The target was a host attachment protein from Rhodospirillales.

Target sequence: MPTHRTLLIVVADGEHARFVRPSGDNALHTVSHLDSDTAHQRSSDLRSDHPGASFHTGASAHHAITPRHDPHEMEKEKFAKLVAERLNAAAERSEFDDLVLIAPPHTLTAIREGLDSDTTDRMIGMLERDLVKTPDHELWSHVKSWVPPVHRTVL

Starting minibinder sequence: GALDEEEQEQLRFLIRFYEEQEAKFRRAIRRARAAGSPALPALEAGRRRMLRRQRRNVQRFRDLA

All structures and binding effects here were computed rather than measured, and may be mistaken.

In round 1, when glutamine 21 was mutated to arginine, predicted binding to the target stayed about level. Gln21, in the binder's first helix, had only grazed target Thr120, whereas the longer, positively charged arginine lay against it and formed a salt bridge with target Asp121. Other contacts came and went, including the loss of a salt bridge from binder Glu7 to target Lys144. The starting design remained the running best.

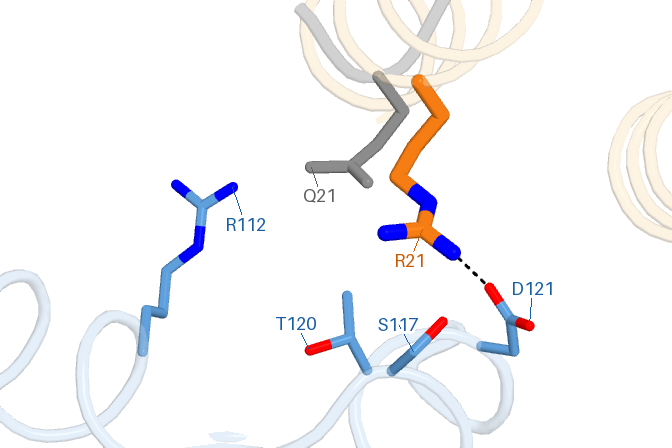
Glutamine 21 to arginine, with the old side chain in gray, the new one in orange, and target Arg112, Ser117, Thr120 and Asp121 in blue. Here and below, any dashes link polar atoms that lie close in one sampled model; the text follows the consensus of the predictions, so the two can differ.

Introduced in round 2, phenylalanine 17 to glutamine was a setback for predicted binding. The Phe17 ring had extended from the first helix to rest against target Thr120, Met123 and Met126, and without it the binder could not be placed reliably. A flexible polar amide was probably a poor substitute on this largely nonpolar patch.

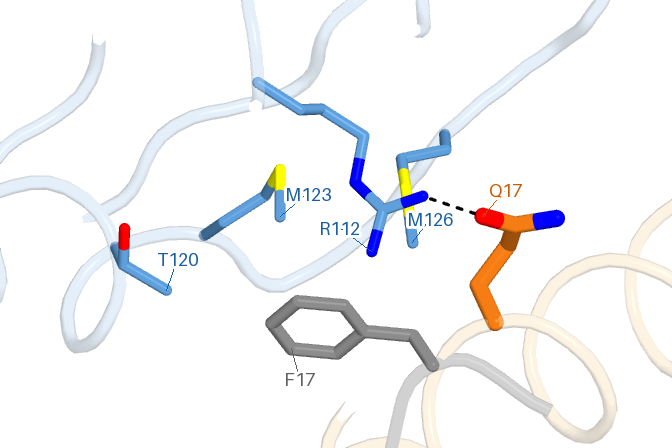
Phenylalanine 17 to glutamine, beside target Thr120, Met123 and Met126.

Round 3 tested leucine 14 to phenylalanine, and the computed verdict was a loss. Leu14, in the first helix, had made a hydrophobic contact with target Ile124. The variant's bound arrangement was uncertain, but since both side chains are nonpolar, the size or shape of the ring was the likelier problem.

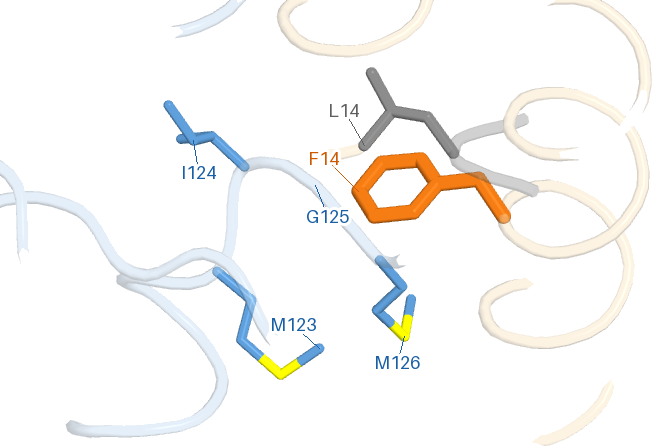
Leucine 14 to phenylalanine, near target Met123, Ile124, Gly125 and Met126.

In round 4, glutamate 7 to glutamine together with glutamine 21 to arginine left the binder's modelled hold tighter than that of the running best. In the first helix, Gln7 only brushed target Lys144 and Ser145, where Glu7 had formed a salt bridge with the lysine. Binder Arg21 hydrogen-bonded to target Ser117 and paired with target Asp121. Because Arg21 alone had been neutral, Gln7 appeared to help in its company, although the contacts did not show why. Both mutations were carried forward.

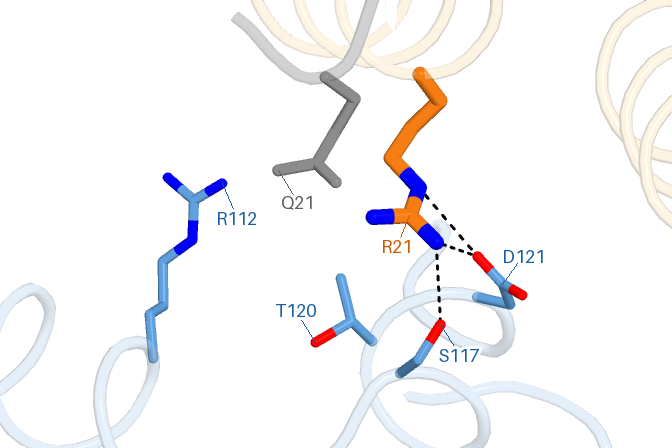
Glutamine 21 to arginine, with target Arg112, Ser117, Thr120 and Asp121.

According to the model, phenylalanine 17 to tyrosine in round 5 probably impaired recognition of the target. Phe17 had been seated against target Thr120 and Met123, and the variant gave no dependable complex. Tyrosine kept the ring and added only a hydroxyl, suggesting that this site had little room or little tolerance for a polar group.

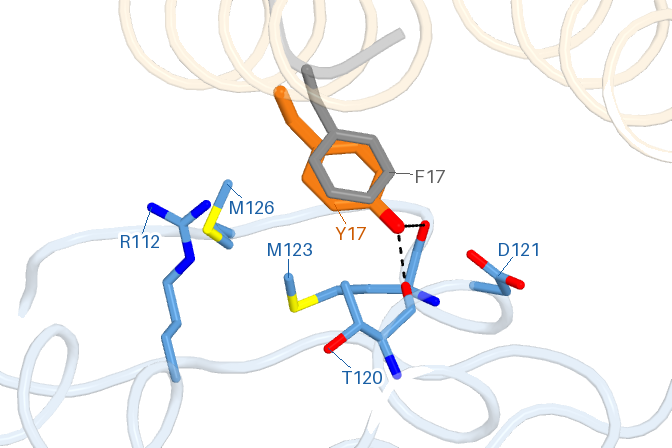
Phenylalanine 17 to tyrosine, among target Thr120, Asp121, Met123 and Met126.

When round 6 combined phenylalanine 17 to valine with arginine 21 to tyrosine, predicted binding fell sharply. No trustworthy placement emerged. Valine was probably too short to cover target Thr120 and Met123 as the ring had, and tyrosine lacked the charge for the salt bridge to target Asp121. The loss could not be apportioned between the mutations, and neither was kept.

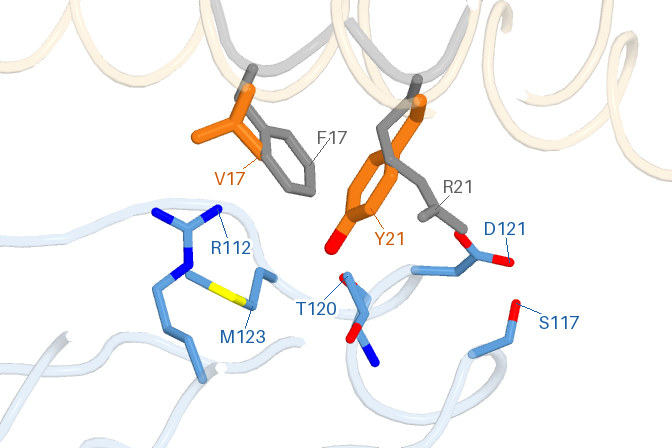
Phenylalanine 17 to valine and arginine 21 to tyrosine, overlaid on the earlier design's pose, with target Ser117, Thr120, Asp121 and Met123.

Brought into the first helix in round 7, glutamate 9 to tryptophan set modelled binding back. Glu9 had formed a salt bridge with Arg129 in a target loop, and the variant's position on the target was unresolved. A bulky, neutral indole could not reproduce that charge pairing, which plausibly accounted for the decline.

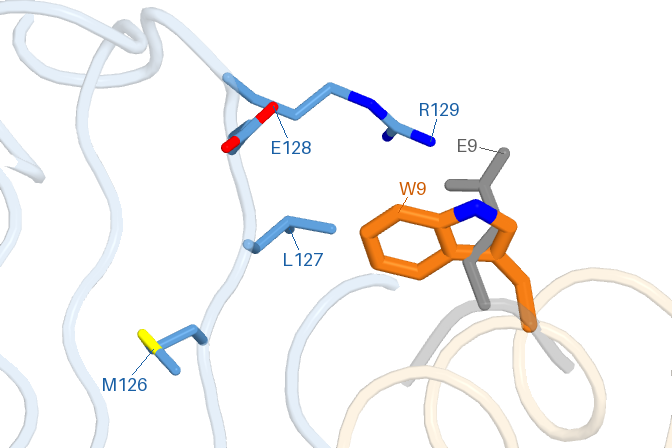
Glutamate 9 to tryptophan, near target Leu127, Glu128 and Arg129.

Round 8 assessed phenylalanine 61 to leucine, and the predicted verdict was neutral. Phe61, in the second helix, had leaned on target Ser145 and Trp146, while Leu61 made no lasting contact. Binder Gln10 also lost its hydrogen bond to the backbone of target His142. These contacts seemed dispensable in this setting, but with no gain the running best kept Phe61.

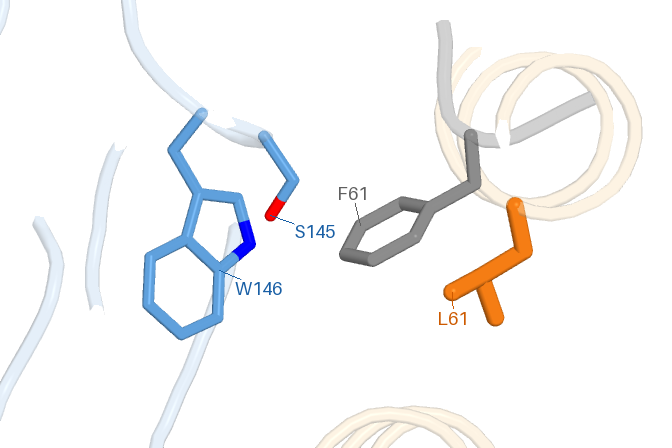
Phenylalanine 61 to leucine, opposite target Ser145 and Trp146.

In round 9, the model indicated that glutamine 7 to threonine with phenylalanine 61 to histidine probably weakened recognition. Gln7 had skimmed target Lys144 and Ser145, and Phe61 had met target Ser145 and Trp146, but the new contacts could not be established. Since leucine had been tolerated at position 61, the polarity of histidine was one possible cause. The low helix propensity of threonine was another, and the round did not separate them.

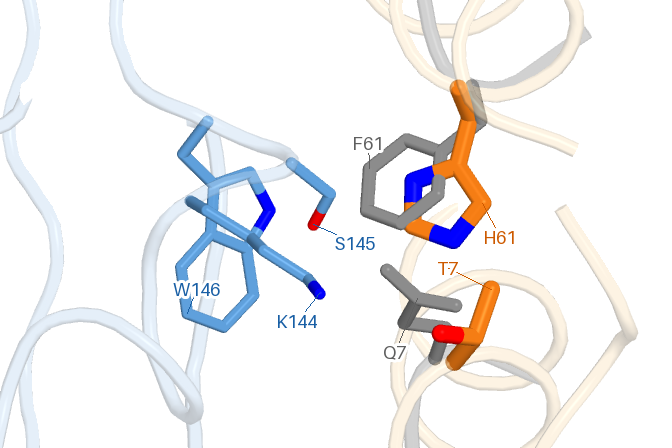
Glutamine 7 to threonine and phenylalanine 61 to histidine, with target Lys144, Ser145 and Trp146.

Glutamine 10 to phenylalanine, in round 10, left the predicted grip looser than that of the running best. From the first helix, Gln10 had hydrogen-bonded to target Ser145 and the backbone of target His142 while lying against target Trp146. The variant had no well-defined binding mode. A phenyl ring could not supply those hydrogen bonds and may also have crowded the site.

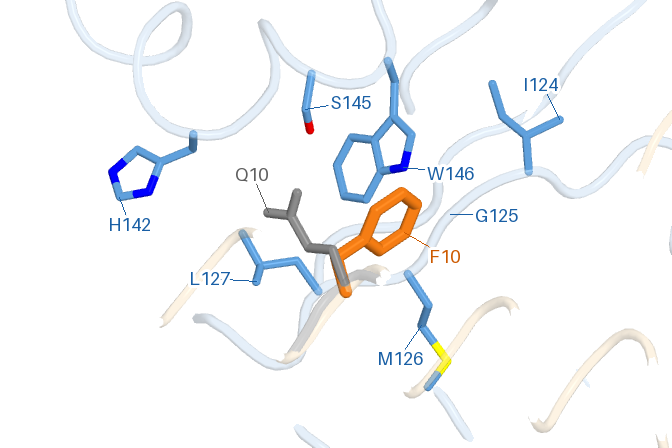
Glutamine 10 to phenylalanine, superimposed on the earlier design's pose, with target Leu127, His142, Ser145 and Trp146.

When phenylalanine 13 was mutated to leucine in round 11, predicted binding rose by a large margin. In the running best, this first-helix ring had lain over Gly125 and Met126 of a target strand, whereas leucine contacted Met126 and Glu128 of that strand. Binder Phe17 also regained its contact with target Met126, and binder Glu20 its salt bridge with target Arg112. The smaller hydrophobic side chain may have let the helix settle more closely. Leu13 joined Gln7 and Arg21 in the running best.

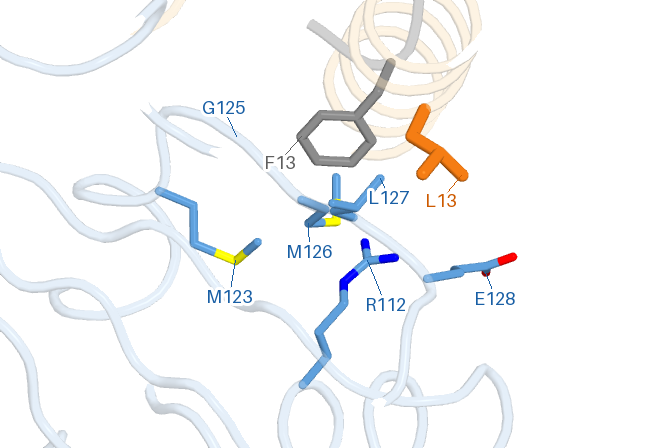
Phenylalanine 13 to leucine, with target Arg112, Gly125, Met126, Leu127 and Glu128.

Introduced into this new running best in round 12, arginine 21 to serine was a step back for computed binding. Arg21 had engaged the target through a hydrogen bond to Ser117, packing against Thr120 and a salt bridge with Asp121. The short, uncharged serine sustained none of these, so reach and positive charge appeared useful here, even though arginine had brought no clear gain over glutamine in round 1.

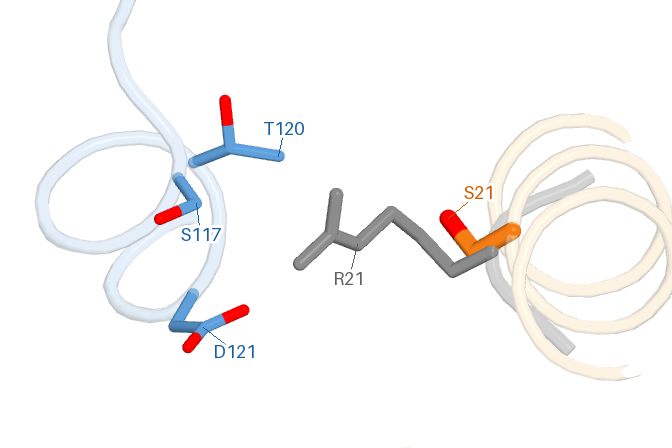
Arginine 21 to serine, beside target Ser117, Thr120 and Asp121.

Round 13 examined glutamate 19 to arginine, and the modelled verdict was neutral. Neither side chain made persistent contact with the target from this first-helix position, which probably explained why even a charge reversal mattered little. The mutation was not retained.

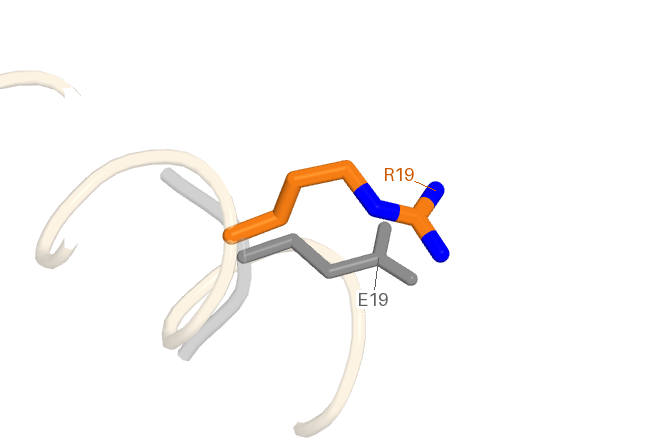
Glutamate 19 to arginine, with no target residue close enough to be drawn.

In round 14, leucine 13 to arginine plus arginine 53 to tryptophan left the expected hold far looser than that of the running best. Leu13 had fitted against target Met126 and Glu128. Arg53, in the second helix, had formed a salt bridge with target Asp98 and hydrogen bonds to the backbone of target Asp121 and Arg122. The variant could not be positioned with confidence. A charge in the packing site at position 13, a bulky ring at position 53, or both may have been responsible.

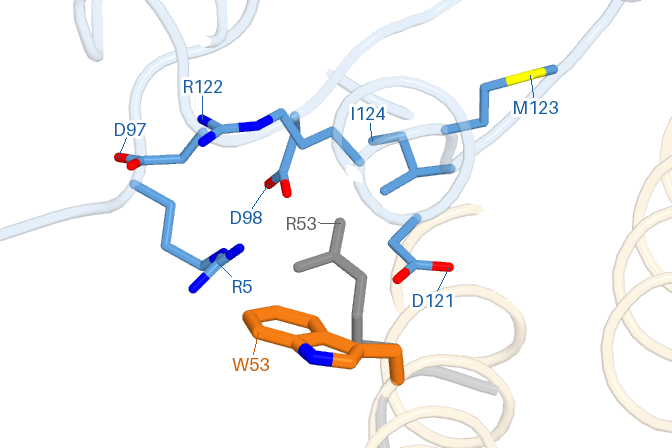
Arginine 53 to tryptophan, overlaid on the earlier design's pose, with target Arg5, Asp98, Asp121 and Arg122.

By the model's estimate, glutamate 22 to aspartate with alanine 42 to glutamate in round 15 probably left recognition intact. These positions, in the first and second helix respectively, had no stable contact with the target before or after mutation. The running best was unchanged.

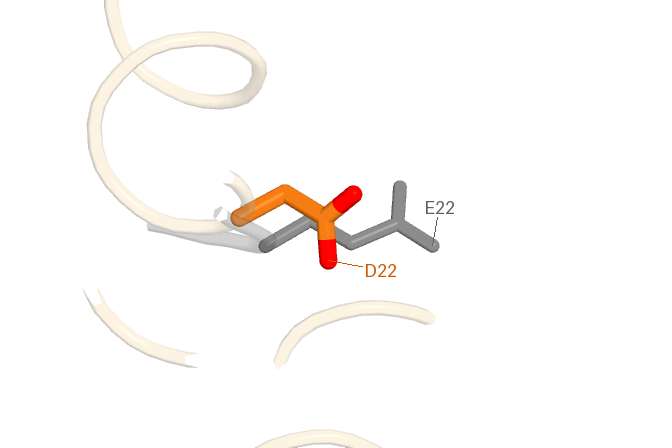
Glutamate 22 to aspartate, with no target residue near enough to appear.

When leucine 13 was changed to methionine in round 16, predicted binding held about steady. Methionine met target Met126 and Glu128 just as leucine had, consistent with a site that suited medium-sized, nonaromatic hydrophobic side chains. Leu13 stayed in place.

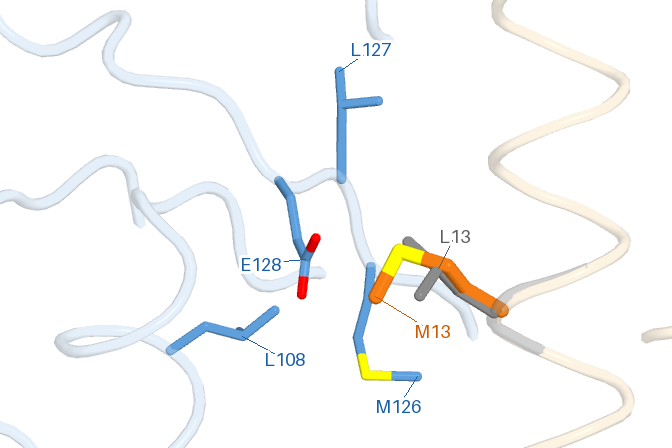
Leucine 13 to methionine, near target Leu108, Met126, Leu127 and Glu128.

Introduced in round 17, arginine 53 to leucine was an improvement for predicted binding. Leu53 still rested against target Asp121 but gave up the arginine's backbone hydrogen bonds and its salt bridge with target Asp98. The mutation also removed a positive charge from beside target Arg5. Meanwhile, binder Arg49 formed a salt bridge with target Asp121, and binder Leu13 gained contact with target Leu127. Reduced repulsion and these new contacts may have outweighed the losses, and the mutation was kept.

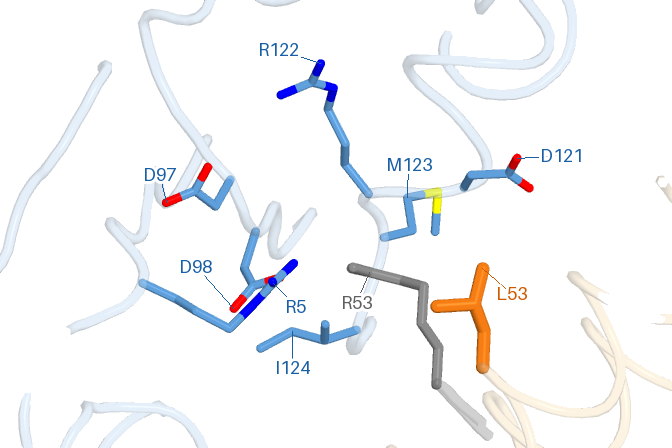
Arginine 53 to leucine, with target Arg5, Asp98, Asp121 and Arg122.

The best design overall carried glutamate 7 to glutamine, phenylalanine 13 to leucine, glutamine 21 to arginine and arginine 53 to leucine. It was predicted to bind far better than the starting design, and its interface was modelled with confidence.

Final sequence: GALDEEQQEQLRLLIRFYEEREAKFRRAIRRARAAGSPALPALEAGRRRMLRLQRRNVQRFRDLA

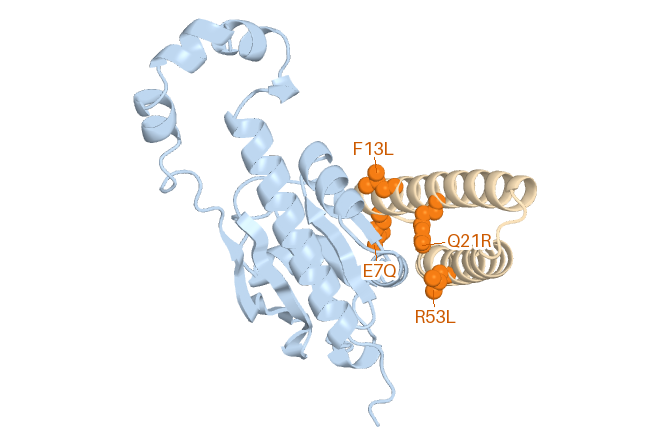
The whole final complex, with the target in pale blue, the binder in pale orange and the side chains that differ from the start as orange spheres.

Taken together, the predictions favored a first helix with a carefully sized hydrophobic center facing the target from Thr120 to Glu128. Binder position 13 did best with leucine or methionine rather than phenylalanine, and position 14 with leucine rather than phenylalanine, although Leu14 was not among the final contacts. Position 17 favored phenylalanine over both glutamine and tyrosine. Polar residues flanked this center: Gln10 for hydrogen bonds to target His142 and Ser145, Glu9 opposite target Arg129, and Arg21 opposite target Asp121, with a neutral glutamine preferred at position 7 alongside that arginine. Binder Glu6 and Glu20 paired with target Arg129 and Arg112, respectively, but were never varied.

On the second helix, the predictions favored leucine over arginine at position 53, near target Arg5, with binder Arg49 supplying the charge for target Asp121. Position 61, by target Trp146, accepted phenylalanine or leucine, and positions 19, 22 and 42 tolerated the mutations tried away from the interface. The changes to avoid, as modelled, were aromatic rings at binder positions 9, 10, 13 and 14, polar groups at position 17, and a short, uncharged side chain at position 21.